The surface that the binder covers on thiosulfate sulfurtransferase GlpE, from Psychromonas, is built mostly of helices and loops, with a small contribution from a strand. Polar and charged side chains lie there among aromatic and aliphatic ones. The binder is a nanobody of 116 residues, and both chains are numbered sequentially, without an antibody numbering scheme.

Target sequence: MSTFKLIEIAETKQRLQSEEAILVDTRDQQSFAADHVKGAFNLNNDTLKEFVDAVEFETPVFVVCYHGNSSKGVAQYLAEQGYEDTYSVEGGMTLWRELFPVESEAKL

Starting nanobody: QLQLVESGGGLVQAGGSLRLSCTASGSTPFMGWFRQGPGKEREFVAYILVEIGFTYYADSVKGRFTISRDNAKNTLYLQMNSLKSEDTAVYYCAASISSSWSPHVWGKGTRVTVSS

In silico complex, binder last:
Amino acid sequence: MSTFKLIEIAETKQRLQSEEAILVDTRDQQSFAADHVKGAFNLNNDTLKEFVDAVEFETPVFVVCYHGNSSKGVAQYLAEQGYEDTYSVEGGMTLWRELFPVESEAKL
Amino acid sequence: QLQLVESGGGLVQAGGSLRLSCTASGSTPFMGWFRQGPGKEREFVAYILVEIGFTYYADSVKGRFTISRDNAKNTLYLQMNSLKSEDTAVYYCAASISSSWSPHVWGKGTRVTVSS
């Protein structure tokens, strides 16, 4: 059975910088707009088709949520759909924003 | 504002069963159960991605608990079988807002006590 792996934030950041990989953010649109990792894809019911159409199964996929709990199920779902290298990022965006820079879509 | 009301908690003997319910005031793409035992942090139990019908369970409950949903009633259920003293906790219903797959809204909780 296909399954995901756990990964820490620092390693996730390193791999995003050194590989063709994608970070998927499962939080609500307002939280995503307020802060997110540069280049992250906001995955939800409305964007799932776009994600599947655009992202090949070989691409490593790192999944974040608020705290690292619900991202496990999303990572598992993607693994079962055929994504070959999927991860749930421990600590979620709550911890990521404390460690590394994030972007905002909100205007001043 | 989305509201969640849990019910079905109570006192049950080890090895017994209990069914929890959570009614949402509206439609949501994510519903799930979390729990907090005495002196412990809140932990994930199970959830469903409603539109795609995908369910996910914590390892500690797999095979014993079953999550399900009545879409017409916006009601989430947790069937808990083969209960153990370790299952003693306050159980919280959680749901997303908008199209999100992450918990954002929480119920007040329903207490489950499993006695030996």
């Amino acid at each position: 059975m296909s399954t995901f792996k756990l990964i820490e934030i620092a390693e996730t950041k390193q791999r995003l910088q050194s590989e063709e990989a994608i970070l998927v953010d499962t939080r609500d649109q307002q939280s995503f707009a307020a802060d997110h990792v540069k280049g992250a894809f906001n995955l939800n019911n409305d964007t799932l088709k776009e994600f599947v159409d655009a992202v090949e199964f070989e691409t490593p996929v790192f999944v974040v949520c608020y705290h690292g709990n619900s991202s496990k199920g999303v990572a598992q779902y993607l693994a079962e759909q055929g994504y070959e290298d999927t991860y749930s990022v421990e600590g979620g965006m709550t911890l990521w924003r404390e460690l590394f820079p994030v972007e905002s879509e909100a205007k001043l | 504002q989305l509201q969640l009301v849990e019910s079905g908690g109570g006192l049950v003997q080890a090895g017994g069963s209990l069914r929890l319910s959570c009614t949402a005031s509206g439609s949501t793409p994510f519903m799930g159960w979390f729990r907090q035992g005495p002196g412990k942090e809140r932990e994930f139990v199970a959830y469903i991605l409603v539109e795609i019908g995908f369910t996910y369970y914590a390892d500690s409950v797999k095979g014993r608990f079953t999550i399900s949903r009545d879409n017409a009633k916006n009601t989430l259920y947790l069937q808990m079988n083969s209960l153990k003293s370790e299952d003693t906790a306050v159980y919280y219903c959680a749901a997303s807002i908008s199209s999100s797959w992450s918990p954002h809204v929480w119920g007040k909780g329903t207490r489950v006590t499993v006695s030996s």

One part of the site is a helical face running from the target's N69 to E80, met in the starting design by the binder's F30, Y47, I52, F54 and Y56. The other takes in the target's T26 to D28, L43 to L48, C65 and Y66, and is covered by the nanobody's third binding loop, from I97 to H104. All structures and outcomes here come from computation, and none from experiment. Each mutant is made from the running best, initially the starting design, and is compared with it.

The first mutant carries P103→A, in the third binding loop, where the proline only grazes the target's Y66 and S70. Applied to the running best, the mutation is predicted to disfavor binding. The mutant cannot be placed reliably on the target. Since the proline offers so little contact, its value may lie in restricting the shape of the loop, and it is retained.

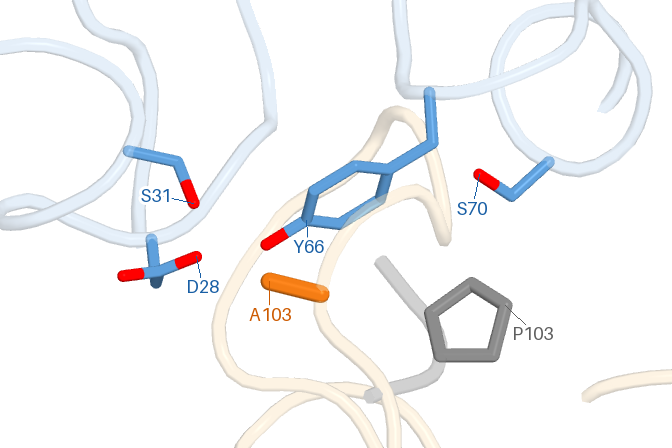
P103→A overlaid on the earlier pose near target D28, S31, Y66 and S70, with the old side chain gray, the new one orange and target residues blue. These views use one predicted model apiece and draw its polar contacts as dashes; the text goes by what most predictions agree on, which may be fewer bonds.

H104→R replaces the neighboring histidine, which forms a hydrogen bond with the target's Y66. Predicted binding under this mutation is improved. The arginine keeps that bond, adds one to the target's S31 and makes a salt bridge with its D28. A longer, positively charged side chain probably suits this spot because it can reach the carboxylate. R104 is carried forward.

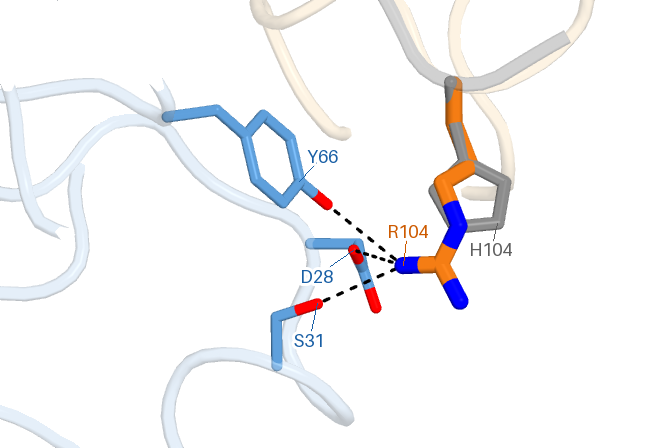
H104→R with target D28, S31 and Y66.

F54→R exchanges a ring that rests against G73, Q76 and Y77 on the target's helical face. Its modelled effect, relative to the running best, is to reduce binding greatly. No dependable complex emerges. This stretch of helix plausibly prefers a flat, nonpolar partner to a flexible chain whose charge is costly to remove from water. F54 stays.

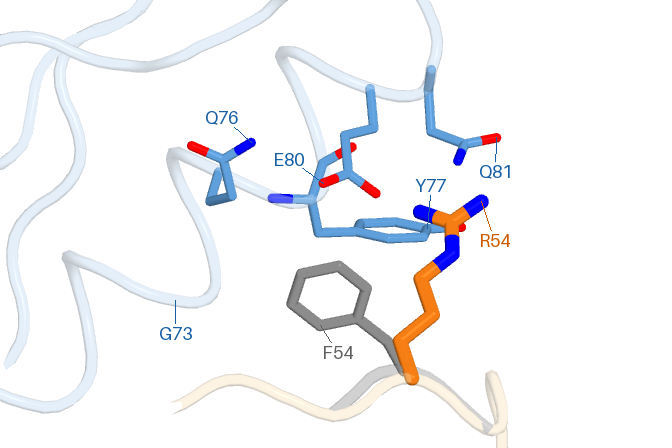
F54→R overlaid on the earlier pose, beside target G73, Q76, Y77 and E80.

In S100→W, the original serine lies against the target's D28 and hydrogen-bonds to the backbone of T26 and D28. The model says that the mutation severely weakens the interface, and it leaves the binding geometry uncertain. A serine so close to the target's main chain probably occupies a space too tight for an indole, and its hydroxyl is lost as well. The serine is kept.

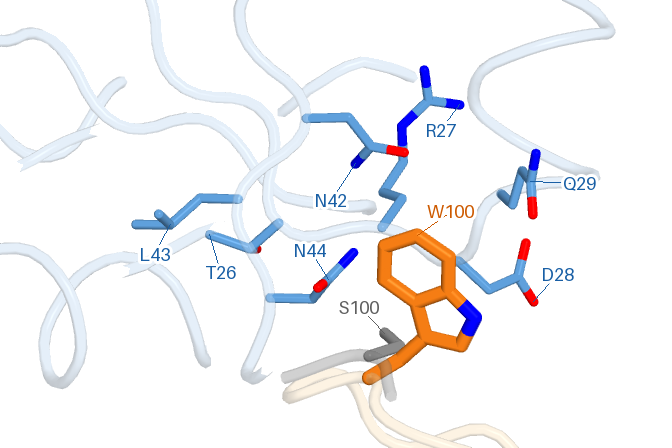
S100→W among target T26, R27, D28, L43 and N44.

W101→K alters a residue nestled among the target's L43, N44, N45, L48, V74 and Y77. The tryptophan also hydrogen-bonds to N45 and pairs its backbone with that of the target's T26. According to the prediction, lysine makes the binder far worse at holding the target. Its placement is unresolved, but a charge would be expected to fare badly among leucine and valine side chains. The mutant is set aside.

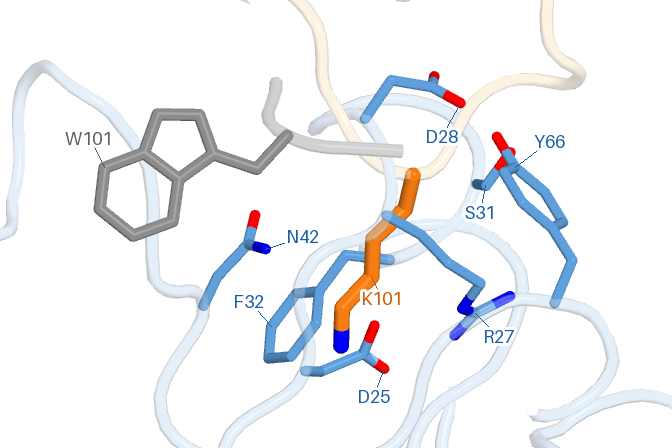
W101→K overlaid on the earlier pose, with target D25, R27, D28 and Y66.

W101→L puts a branched hydrocarbon in place of the same tryptophan, in the pocket lined by the target's L43, L48 and V74. Applied to the running best, it disfavors binding in the model. Leucine preserves the backbone bond to T26 but otherwise touches only N44 and V74, while the binder's F54 gains contact with the target's E80. In this background the smaller side chain seems to fill the pocket less well, and W101 remains.

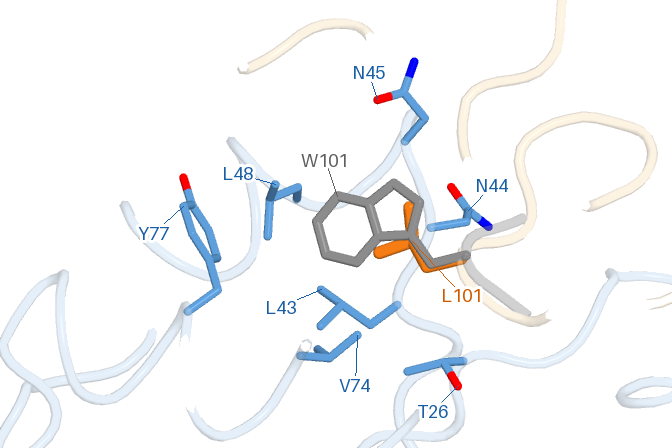
W101→L with target T26, L43, N44, L48, V74 and Y77.

W101→S substitutes a short, polar side chain for the indole that spans this pocket and bonds to the target's N45. Computed binding is heavily impaired, and no trustworthy arrangement of the complex is found. Taken with lysine and leucine, serine suggests that the position needs nonpolar bulk, since leucine, which retains some, costs the least. The running best is unchanged.

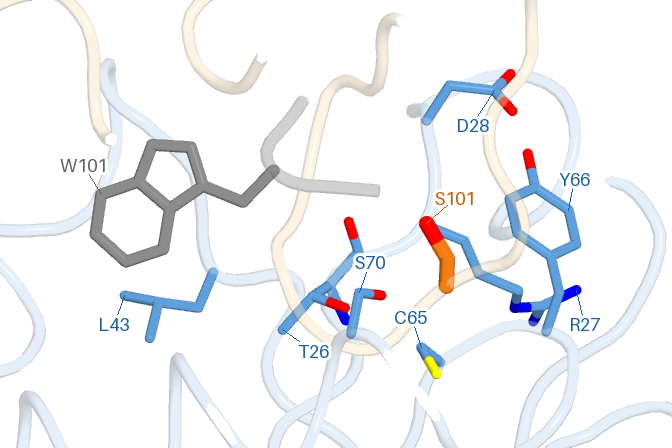
W101→S overlaid on the earlier pose, near target T26, D28, L43, C65 and S70.

R104→D reverses the charge of the residue that pairs with the target's D28 and hydrogen-bonds to S31 and Y66. What this does to predicted binding is reduce it. The new carboxylate sits close to D28, so repulsion probably replaces attraction. Other contacts lapse too: the binder's F30 leaves the target's S70, I97 leaves D28, and S100 loses its bond to the T26 backbone. Arginine is retained.

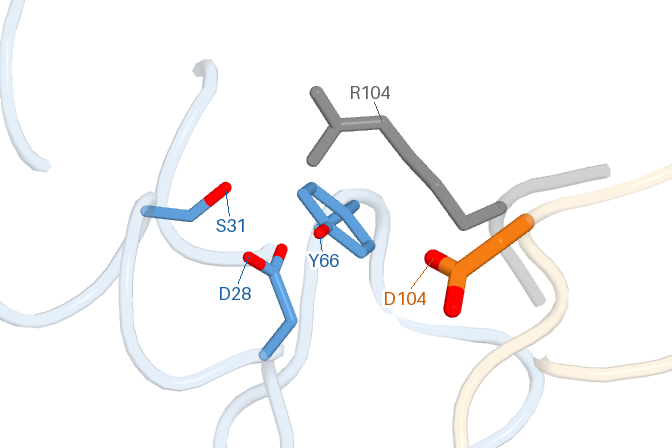
R104→D with target D28, S31 and Y66.

E51→S shortens a glutamate in the second binding loop that hydrogen-bonds to the target's N45. The model indicates a much weaker interface, with no well-defined way for the mutant to sit. Serine may be too short to reach N45, though that bond alone hardly explains so large an effect. E51 stays.

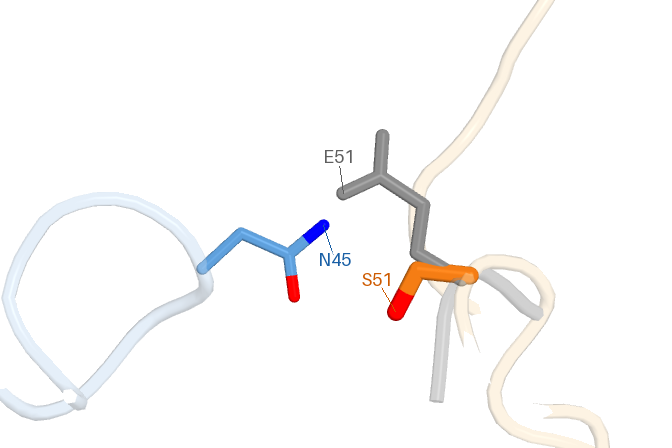
E51→S overlaid on the earlier pose, beside target N45.

P29→G changes a proline in the first binding loop that merely brushes the target's N45. According to the prediction, the binder becomes better at holding the target. Glycine makes no consistent contact of its own. Elsewhere, the binder's E51 settles against the target's N45 and F54 against E80, while S99 loses touch with N44. The benefit appears indirect, perhaps because a freer backbone lets the neighboring loops adjust. G29 joins R104 in the running best.

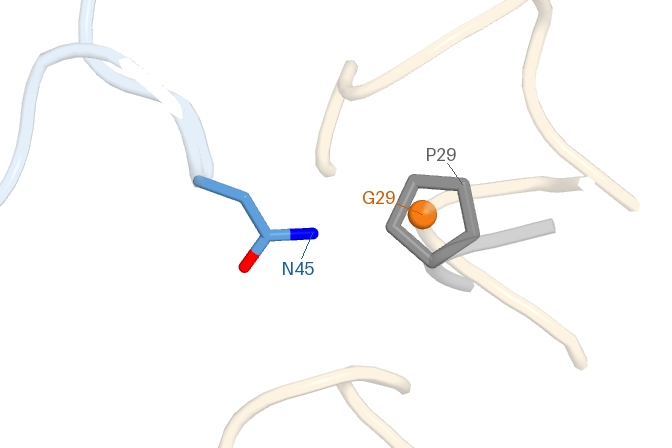
P29→G with target N45.

S102→D replaces a serine that leans on the target's Y66 and hydrogen-bonds to both the backbone and the side chain of T26. Applied to the running best, the mutation is predicted to favor binding. Aspartate lies against the target's R27, C65 and Y66, and forms hydrogen bonds with the Y66 backbone and with S70. Backbone amides and hydroxyls are good partners for a carboxylate, and the nearby R27 may help to offset its charge. D102 is carried forward.

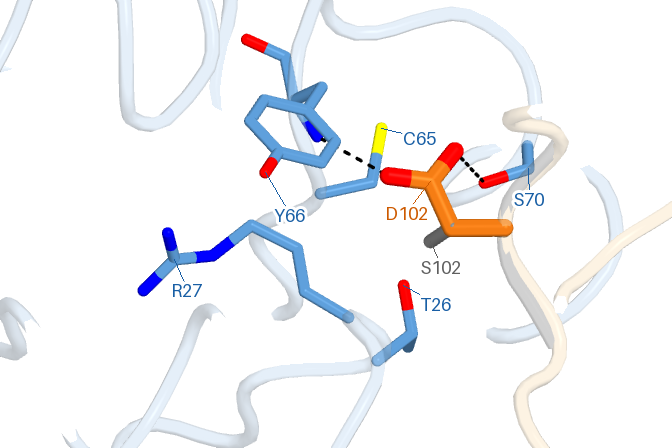
S102→D among target T26, R27, C65, Y66 and S70.

Y56→L concerns a tyrosine lying across the target's F4, K72, G73 and Q76. Modelled binding under this mutation is greatly impaired. Leucine reaches only Q76. The binder's Y47 also loses contact with the target's N69, and the W101 backbone loses a hydrogen bond to S70. Hydrophobicity alone seems insufficient here, and the tyrosine's reach may help to seat the rest of the interface. Y56 is kept.

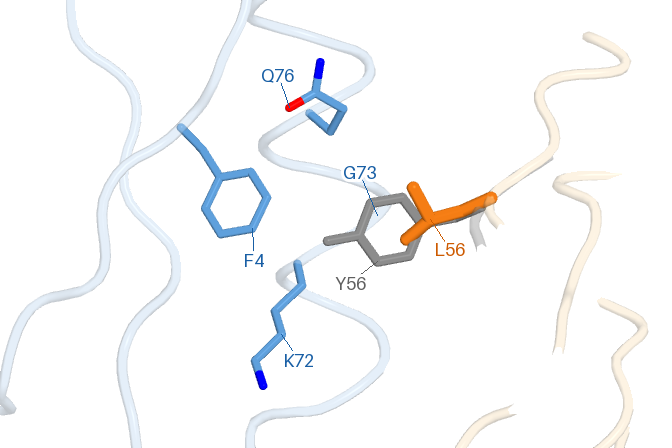
Y56→L with target F4, K72, G73 and Q76.

W101→L is now made in the design that carries G29 and D102. Here the tryptophan touches the target's L43, N44, N45, L48 and V74, and its backbone bonds to T26 and S70. Relative to the running best, the mutation does essentially nothing to predicted binding. Leucine keeps the backbone bonds and the contacts with L43, N44 and V74. The binder's F44, I52 and S99 gain contacts with the target's K72, L48 and N45, respectively, which may make up for the missing ring. The cost of a mutation can thus depend on its background. With no gain, W101 stays.

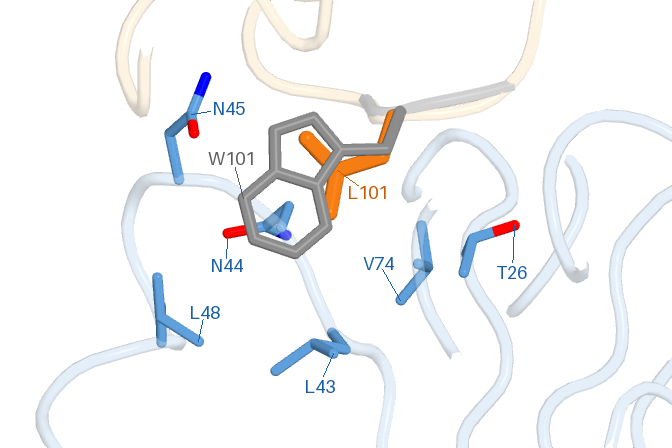
W101→L with target T26, L43, N44, N45, L48 and V74.

F30→S removes a ring in the first binding loop that touches the target's S70. The model says that this strengthens the interface. Serine has no lasting contact with the target, but other binder residues shift. Y47 gives up its contact with the target's N69 and its bonds to the N69 and S70 backbone, and meets V74 instead, while L49 reaches Y77 and S99 lies against N45. Losing the ring may let the nanobody sit more comfortably along the helix. S30 enters the running best.

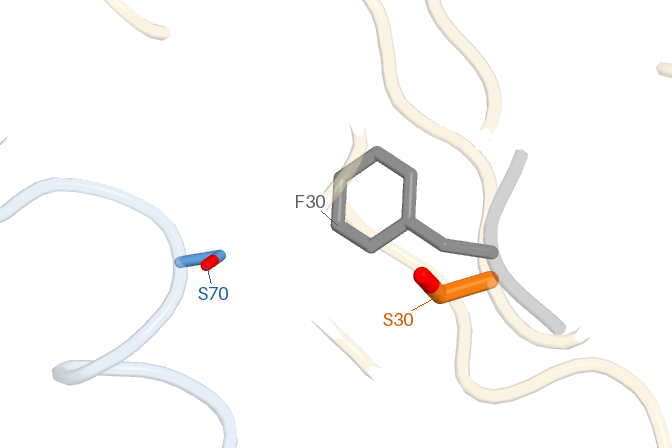
F30→S with target S70.

S99→N modifies a residue that rests on the target's N45, pairs with its backbone and hydrogen-bonds to D46. According to the prediction, the binder is no better or worse at holding the target. Asparagine preserves these interactions and adds a contact with N44. Either small polar side chain seems adequate, possibly because part of the grip comes from the main chain. S99 is left in place.

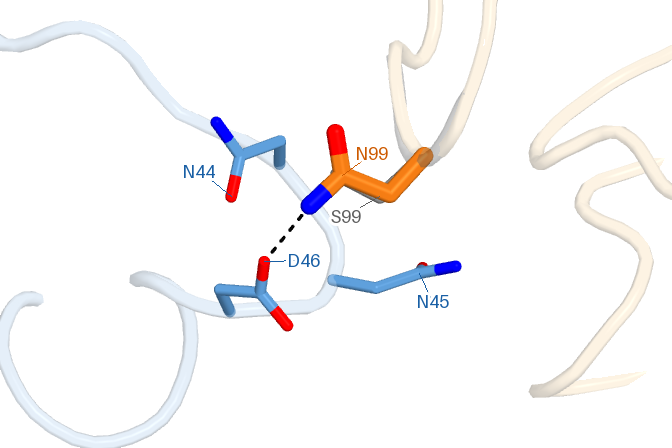
S99→N with target N44, N45 and D46.

D102→T replaces the aspartate, which in the running best sits against the target's T26, R27 and C65 and hydrogen-bonds to S70 and the backbone of T26 and Y66. The mutation strongly disfavors binding in the calculation, and the mutant has no reliable placement. Loss of charge is unlikely to be the whole reason, because serine is accommodated here in earlier designs. Threonine's branching methyl group may also crowd a narrow site. D102 remains.

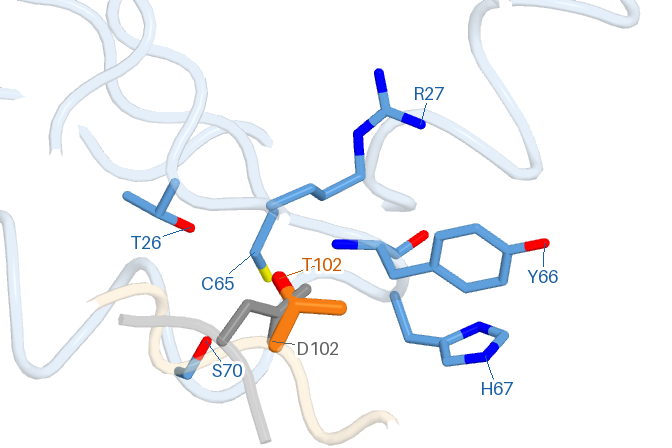
D102→T overlaid on the earlier pose, among target T26, R27, C65, Y66 and S70.

Y56→F takes only the hydroxyl from the tyrosine that covers the target's F4, K72, G73 and Q76. Predicted binding is severely impaired, and the bound arrangement becomes uncertain. Leucine and phenylalanine both lack the hydroxyl, which suggests that it matters. Yet the tyrosine shows no hydrogen bond to the target, so the contacts do not explain the result. Y56 is retained.

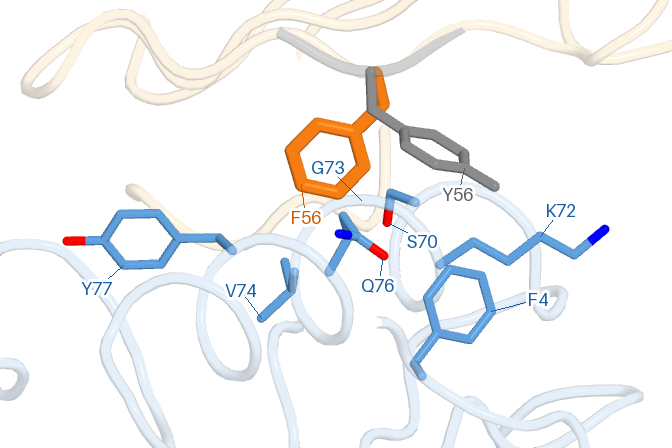
Y56→F overlaid on the earlier pose, beside target F4, K72, G73 and Q76.

The best design of the series combines P29→G, F30→S, S102→D and H104→R. Its predicted binding ranks far above that of the starting nanobody, and its interface is modelled with confidence.

Final nanobody: QLQLVESGGGLVQAGGSLRLSCTASGSTGSMGWFRQGPGKEREFVAYILVEIGFTYYADSVKGRFTISRDNAKNTLYLQMNSLKSEDTAVYYCAASISSSWDPRVWGKGTRVTVSS

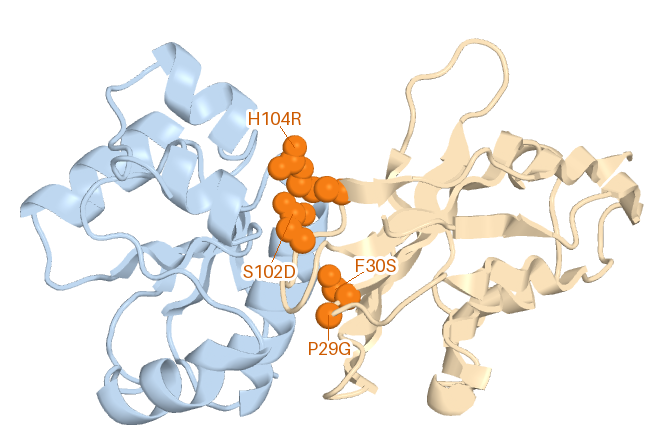
The whole final complex, with the target pale blue, the binder pale orange and the side chains that differ from the start as orange spheres.

Against this target, the predictions favor a third binding loop whose chemistry closely matches the surface beneath it. They favor a small serine at 100 against the target's T26 and D28 backbone, aspartate at 102 beside its R27, Y66 and S70, proline at 103, and arginine at 104 opposite its D28. Binder position 101 calls for nonpolar bulk against the target's L43, L48 and V74: tryptophan serves throughout, whereas leucine matches it only in the background with G29 and D102. Position 99 accepts serine or asparagine.

Along the target's helical face, the predictions favor phenylalanine at binder position 54 and specifically tyrosine at 56, with glutamate at 51 reaching toward the target's N45. Glycine at 29 and serine at 30 appear to help indirectly. The changes to avoid, by the same predictions, are great bulk at 100, a charged or small polar residue at 101, threonine at 102, alanine at 103, a negative charge at 104, shortening 51 to serine, arginine at 54, and leucine or even phenylalanine at 56.